Substitutions in a minibinder against a bacterial DUF86 domain-containing protein

The target is a bacterial DUF86 domain-containing protein: MLAKNDRIRLQHMLDASLKATSFIEGKTNSDLDNDDLLVFALVKAIEIVGEAAGKVSKEYQQNHPEISWTAMISMRNRLVHAYFDINKKILWQTLKKDIPELINILTELLDE

The starting binder is: SNYHKAAEILSPLIKNAGEMSNKEILETLRKIYDLLKKAGISGNDYYKFALEFLEDLIDEFEELVEEEEAAAQ

All structures and binding outcomes here are computed predictions, with no experimental measurements behind them.

Predicted affinity for the target after L10Y/I25L/A50F is sharply reduced. On binder helix 1, L10 lies against target D36, L37 and F40, and tyrosine loses L37. On helix 2, L25 only grazes target F84, where isoleucine packed. On helix 3, F50 reaches target F40, but binder L54 loses that ring and F53 loses target V43 and K44. The two added rings may crowd their neighbours. The starting binder remains the incumbent.

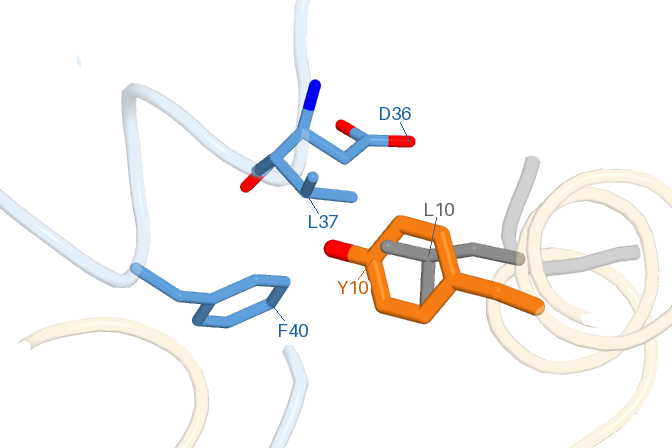
L10Y, with the old side chain in gray, the new one in orange, and target D36, L37 and F40 in blue. In every panel, a dashed line is a polar contact in that particular model; the discussion ignores those that don't recur across predictions.

My guess from the modelling is that I14L leaves binding about unchanged. This helix 1 residue keeps target D36 and trades target F40 for F84, plausibly an even exchange of aromatic partners. The incumbent keeps I14.

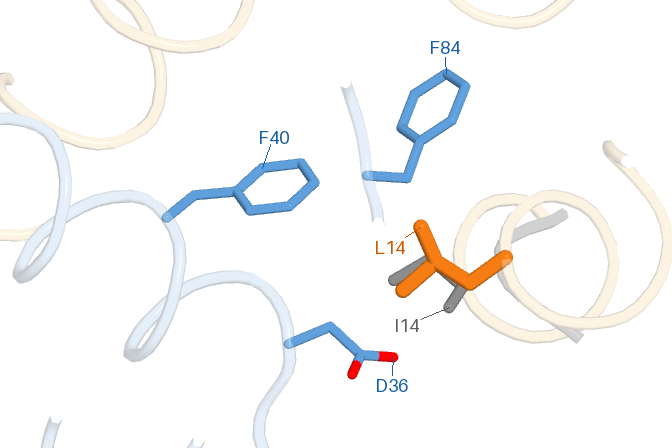
I14L beside target D36, F40 and F84.

Of the incumbent and the F53Y/D56Y/L57W design, the better predicted binder is the incumbent. Y53 keeps the contacts of phenylalanine, but Y56 gives up a salt bridge to target K44 and only brushes target R76. W57 holds target Y83 and F84 while losing F40. Either loss on helix 3 could contribute.

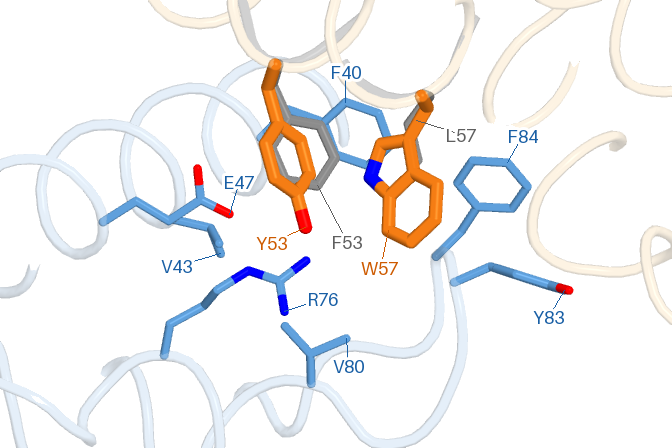
F53Y/L57W among target F40, V43, Y83 and F84.

With L29Q/L57E/L64Q, predicted affinity falls. Q29 still meets target F84, but Q64 scarcely reaches target Y83, and position 57 abandons target F40, Y83 and F84 for a salt bridge to target R76. An ion pair probably compensates poorly for leucine covering three aromatic rings, although the substitutions are not separated.

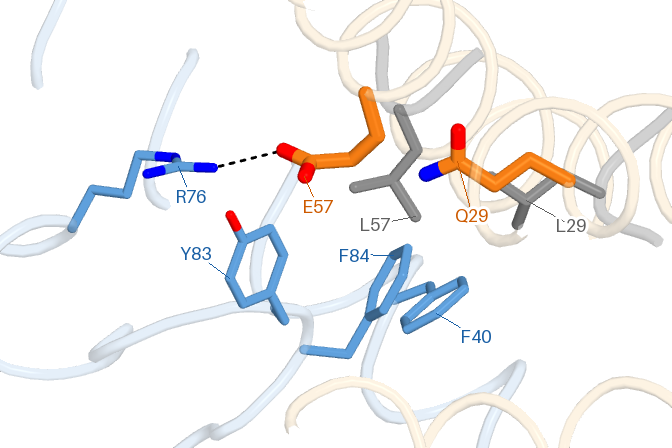
L29Q/L57E with target F40, R76, Y83 and F84.

I expect Y46L to strengthen binding. Near the start of helix 3, tyrosine contacts target F23, L37, L38 and A41 and hydrogen bonds to target D35. Leucine keeps only F23 and A41 of these, while binder Y3 takes over the bond to D35. The smaller side chain may seat more comfortably, but the contacts alone do not explain the gain. This design becomes the incumbent.

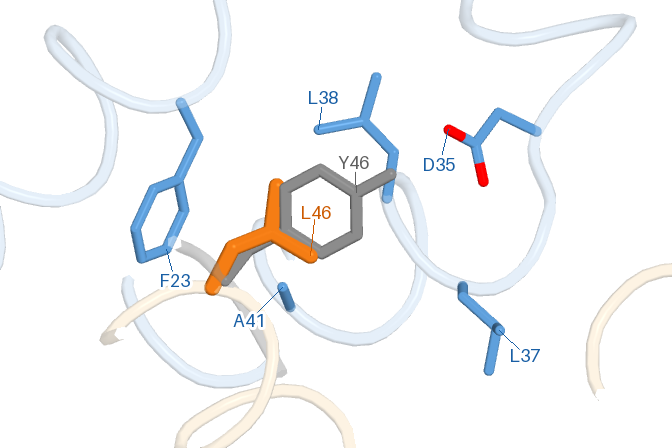
Y46L with target F23, D35, L37, L38 and A41.

Between the incumbent and L10F/I32L/F49W, the prediction favors the incumbent by a wide margin. Binder position 32 makes no steady target contact either way. W49 keeps all the partners of phenylalanine and adds target A16, but F10 loses target L37, and binder I14 and L57 both come away from target F40. I suspect the extra bulk disturbs the surrounding fit.

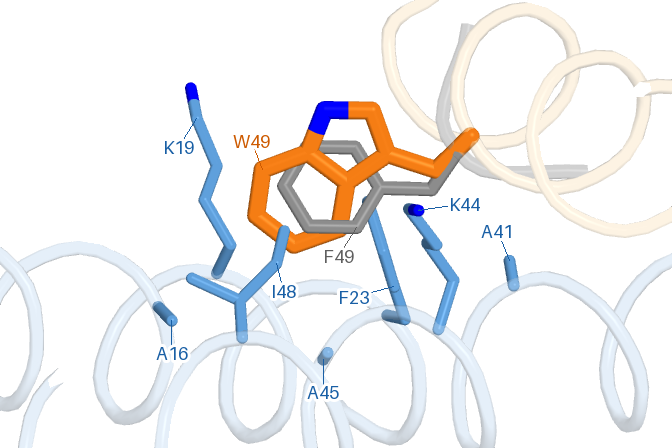
F49W among target A16, K19, F23, A41, K44, A45 and I48.

Computed affinity after F49I/D56G/L57E drops steeply. On helix 3, F49 spans target K19, F23, A41, K44, A45 and I48, whereas isoleucine misses K19, A45 and I48. G56 removes the salt bridge to target K44 and may loosen the helix. E57 again pairs with target R76, keeping only F84 of its aromatic partners. Contacts thus thin out along much of this helix.

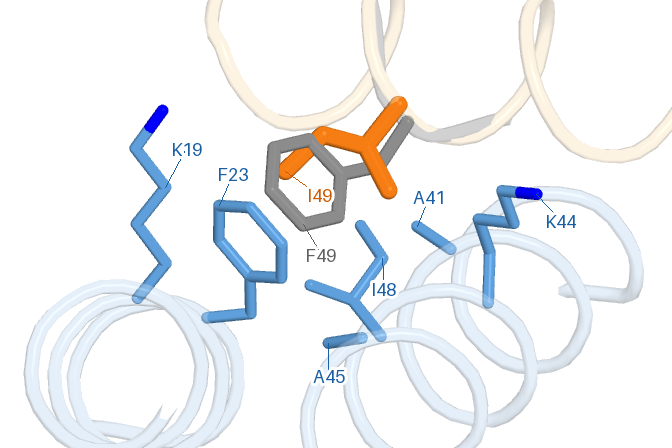
F49I among target K19, F23, A41, K44, A45 and I48.

My expectation is that A50L/E52W/L57Q weakens binding greatly. L50 settles against target L37 and A41, and W52 adds target I48 to its contact with K44. Q57, however, has no steady partner, and binder L13, I25 and L29 all lose target F84. This suggests that leucine at 57 helps hold a larger hydrophobic cluster together.

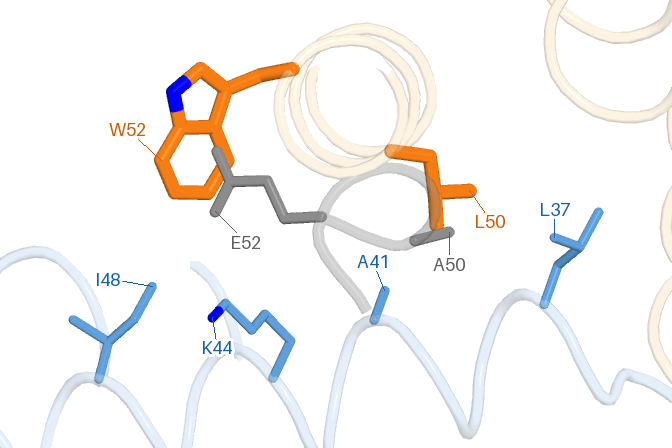
A50L/E52W with target L37, A41, K44 and I48.

Set against L13W/F49I/F53I, the incumbent is by far the better predicted binder. The substitutions enlarge a helix 1 contact with target F84 and replace two helix 3 rings with shorter, beta-branched side chains. The design cannot be placed reliably on the target, so there are no new contacts to interpret.

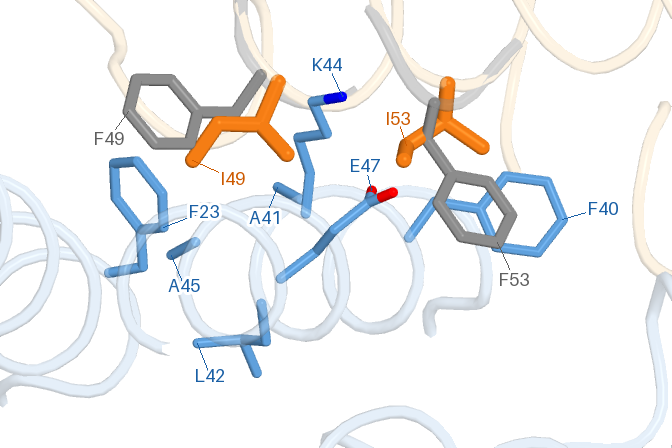
F49I/F53I laid onto the incumbent's pose, near target F23, F40, A41 and K44.

Predicted affinity after L64F is essentially unchanged. Both side chains rest on target Y83 from late in helix 3, and the ring finds no additional partner. The incumbent keeps L64.

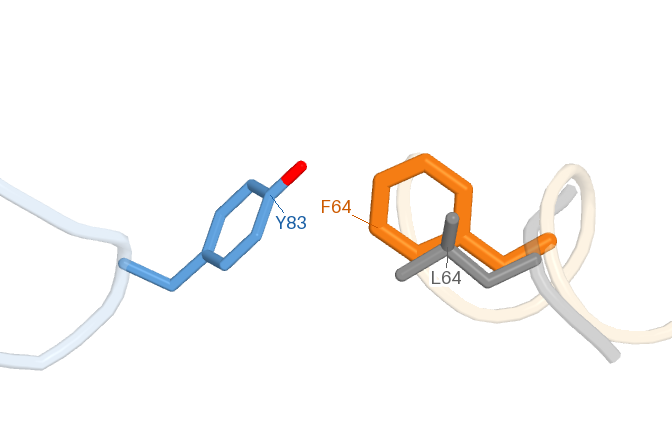
L64F beside target Y83.

My reading of the prediction is that A50K/E60M/F61Y leaves binding much as it is. M60 retains target Y83, and Y61 retains both Y83 and F84. K50 leans on target L37, presumably through its aliphatic stem, while binder Y3 loses its bond to target D35 and L46 loses target A41. These changes may offset one another, and none is carried forward.

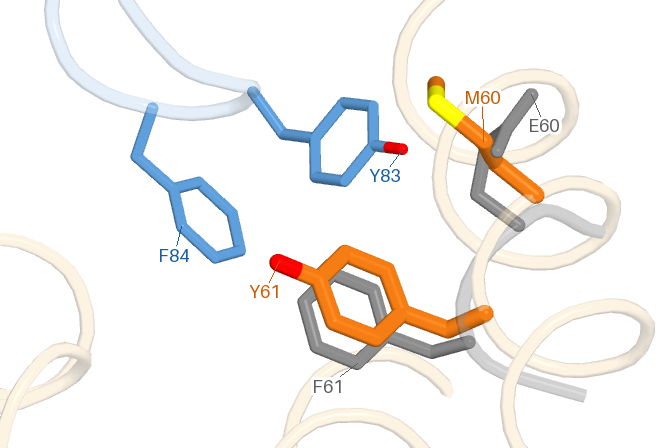
E60M/F61Y beside target Y83 and F84.

Of the incumbent and A17S/I25V/E52I, neither is predicted to bind appreciably better. S17 and V25 still touch target F84, and I52 lies along target K44 as glutamate did, which suggests that position 52 does not need its charge. The incumbent stands.

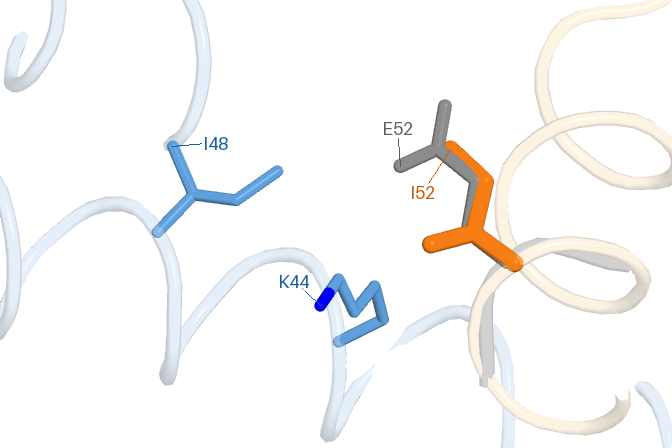
E52I with target K44 and I48.

Modelled affinity after A6F/L13M/F53L is reduced. F6 gains packing against target L37, M13 keeps target F84, and L53 keeps target F40, V43 and K44. Binder L57 does lose target F84, a possible indirect cost, but the substituted residues' own contacts do not explain the decline.

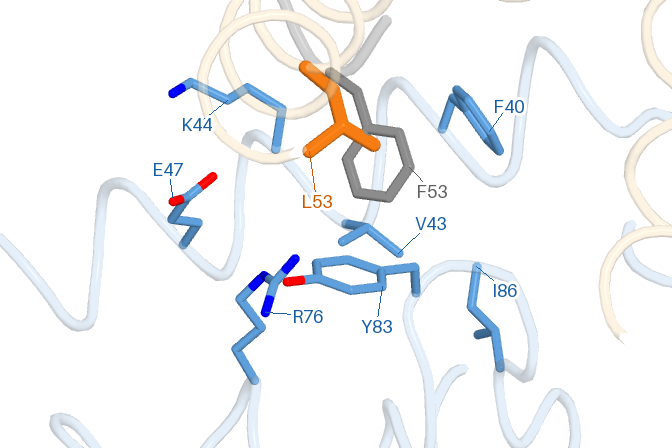
F53L among target F40, V43, K44 and Y83.

I expect E52Q/F53H/L54V to strengthen binding. In the middle of helix 3, Q52 stays on target K44 and V54 on target F40, while H53 keeps target F40 and V43 but releases K44. Binder S11 gains a hydrogen bond to target D36 as Y3 loses its bond to target D35. A smaller, more polar ring may suit this spot, though no single substitution can take the credit. All three join Y46L in the new incumbent.

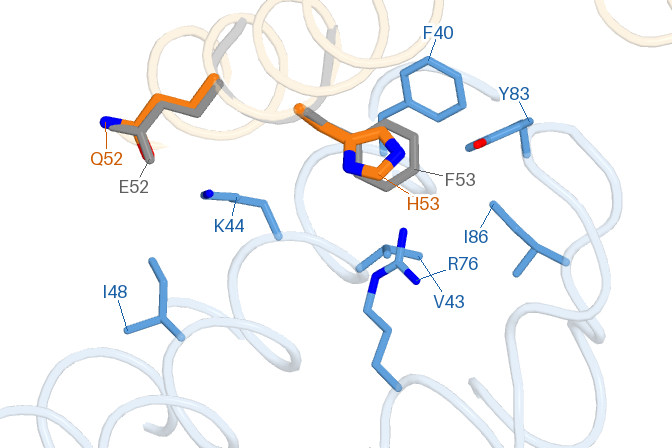
E52Q/F53H among target F40, V43, K44 and I48.

Between this incumbent and Y3N/L10I/F49M, the better predicted binder is the incumbent. N3 hardly reaches target L37, which tyrosine covered, while I10 keeps the partners of leucine. M49 loses target I48, and binder D45 loses its salt bridge to target K19. Flexible methionine may fill its site less well than a ring, but its effect is not isolated.

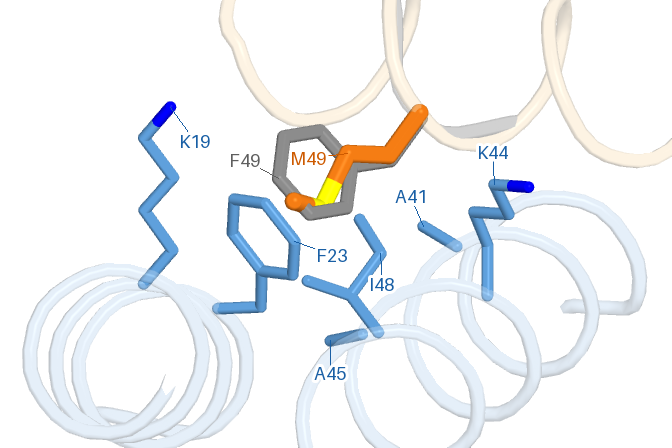
F49M among target K19, F23, A41, K44, A45 and I48.

Predicted affinity after L36M/F49W/H53L is lower. M36, on helix 2, keeps target L37, L53 keeps target F40 and V43, and W49 again adds target A16. The contacts do not account for the loss, although W49 and L53 each appeared in an earlier design predicted to be weaker.

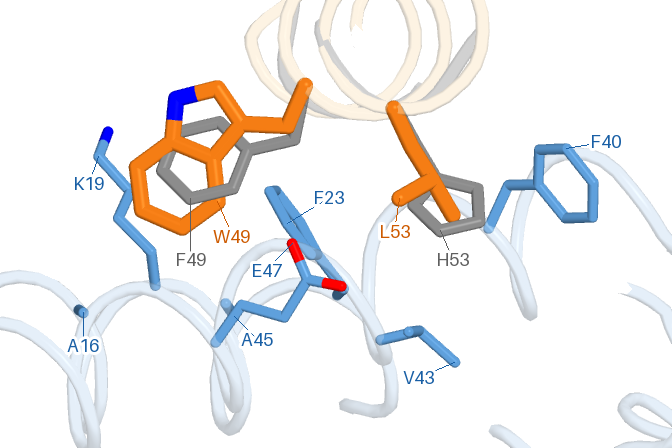
F49W/H53L with target A16, K19, F23, F40 and V43.

My guess from the modelling is that A6E/L46F/A50P weakens binding substantially. E6, like alanine, only skims target L37. F46 adds target L38 and P50 keeps target A41, while binder D45 loses target F23. Proline is my main suspect, since it lacks the backbone hydrogen bond donor that helix 3 would normally use.

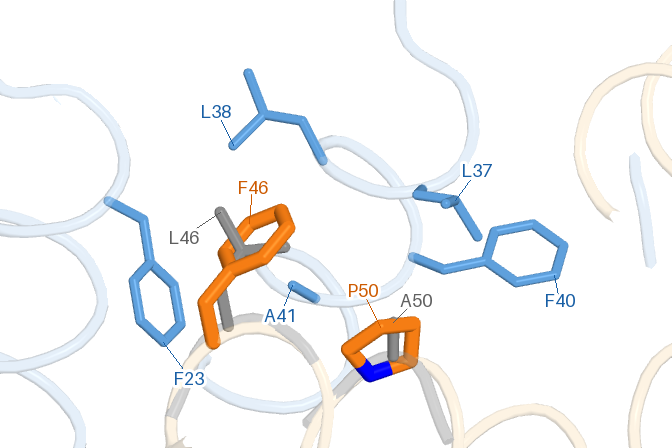
L46F/A50P with target F23, L37, L38, F40 and A41.

Of the incumbent and L10I alone, the incumbent is predicted to bind better. Isoleucine touches the same target residues, D36, L37 and F40, and binder Y3 even regains its bond to target D35, so the contacts offer no explanation. Beta branching may fit the surface or helix 1 less well. This substitution could also account for some or all of the decline with Y3N/L10I/F49M.

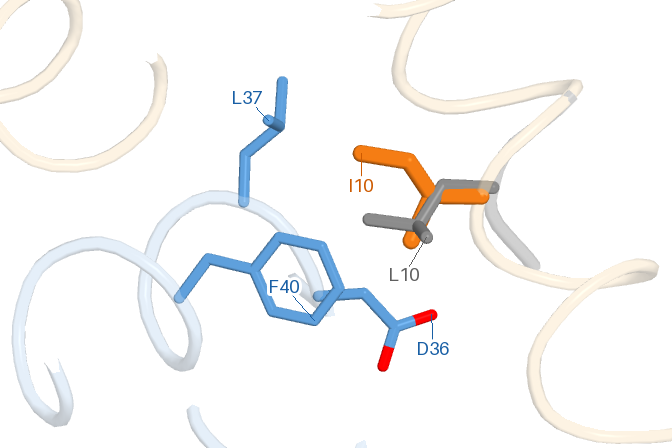
L10I beside target D36, L37 and F40.

The best design overall carries Y46L/E52Q/F53H/L54V, has a confidently modelled interface, and is predicted to bind far better than the starting binder: SNYHKAAEILSPLIKNAGEMSNKEILETLRKIYDLLKKAGISGNDLYKFALQHVEDLIDEFEELVEEEEAAAQ

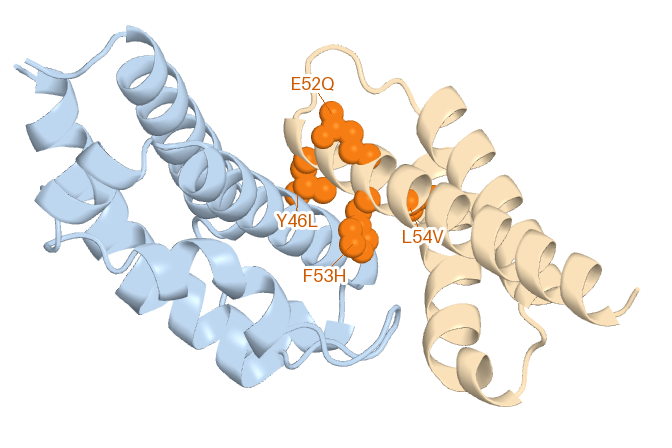
The final complex, with the target in pale blue, the binder in pale orange, and the Y46L/E52Q/F53H/L54V side chains as orange spheres.

The predictions favor a binder that covers the target's hydrophobic surface with closely fitted side chains. They prefer leucine at binder position 10, against target L37 and F40; phenylalanine at 49, between target F23, A41 and I48; and leucine at 57, across target F40, Y83 and F84. Every design that replaces one of these fares worse, although only position 10 is tested alone. Binder L13, I25, L29 and F61 complete the hydrophobic surround of target F84, and the acidic D45 and D56 pair with target K19 and K44.

On binder helix 3, the predictions also favor leucine over tyrosine at 46, and Q52, H53 and V54 as a set. Positions 14 and 64 tolerate the hydrophobic alternatives tried, and 17, 25, 60 and 61 accept some change without evident gain. The things to avoid, judging mostly from combined substitutions, are rings or beta branching at 10, larger or smaller residues at 49, polar or very bulky residues at 57, and glycine or proline within helix 3.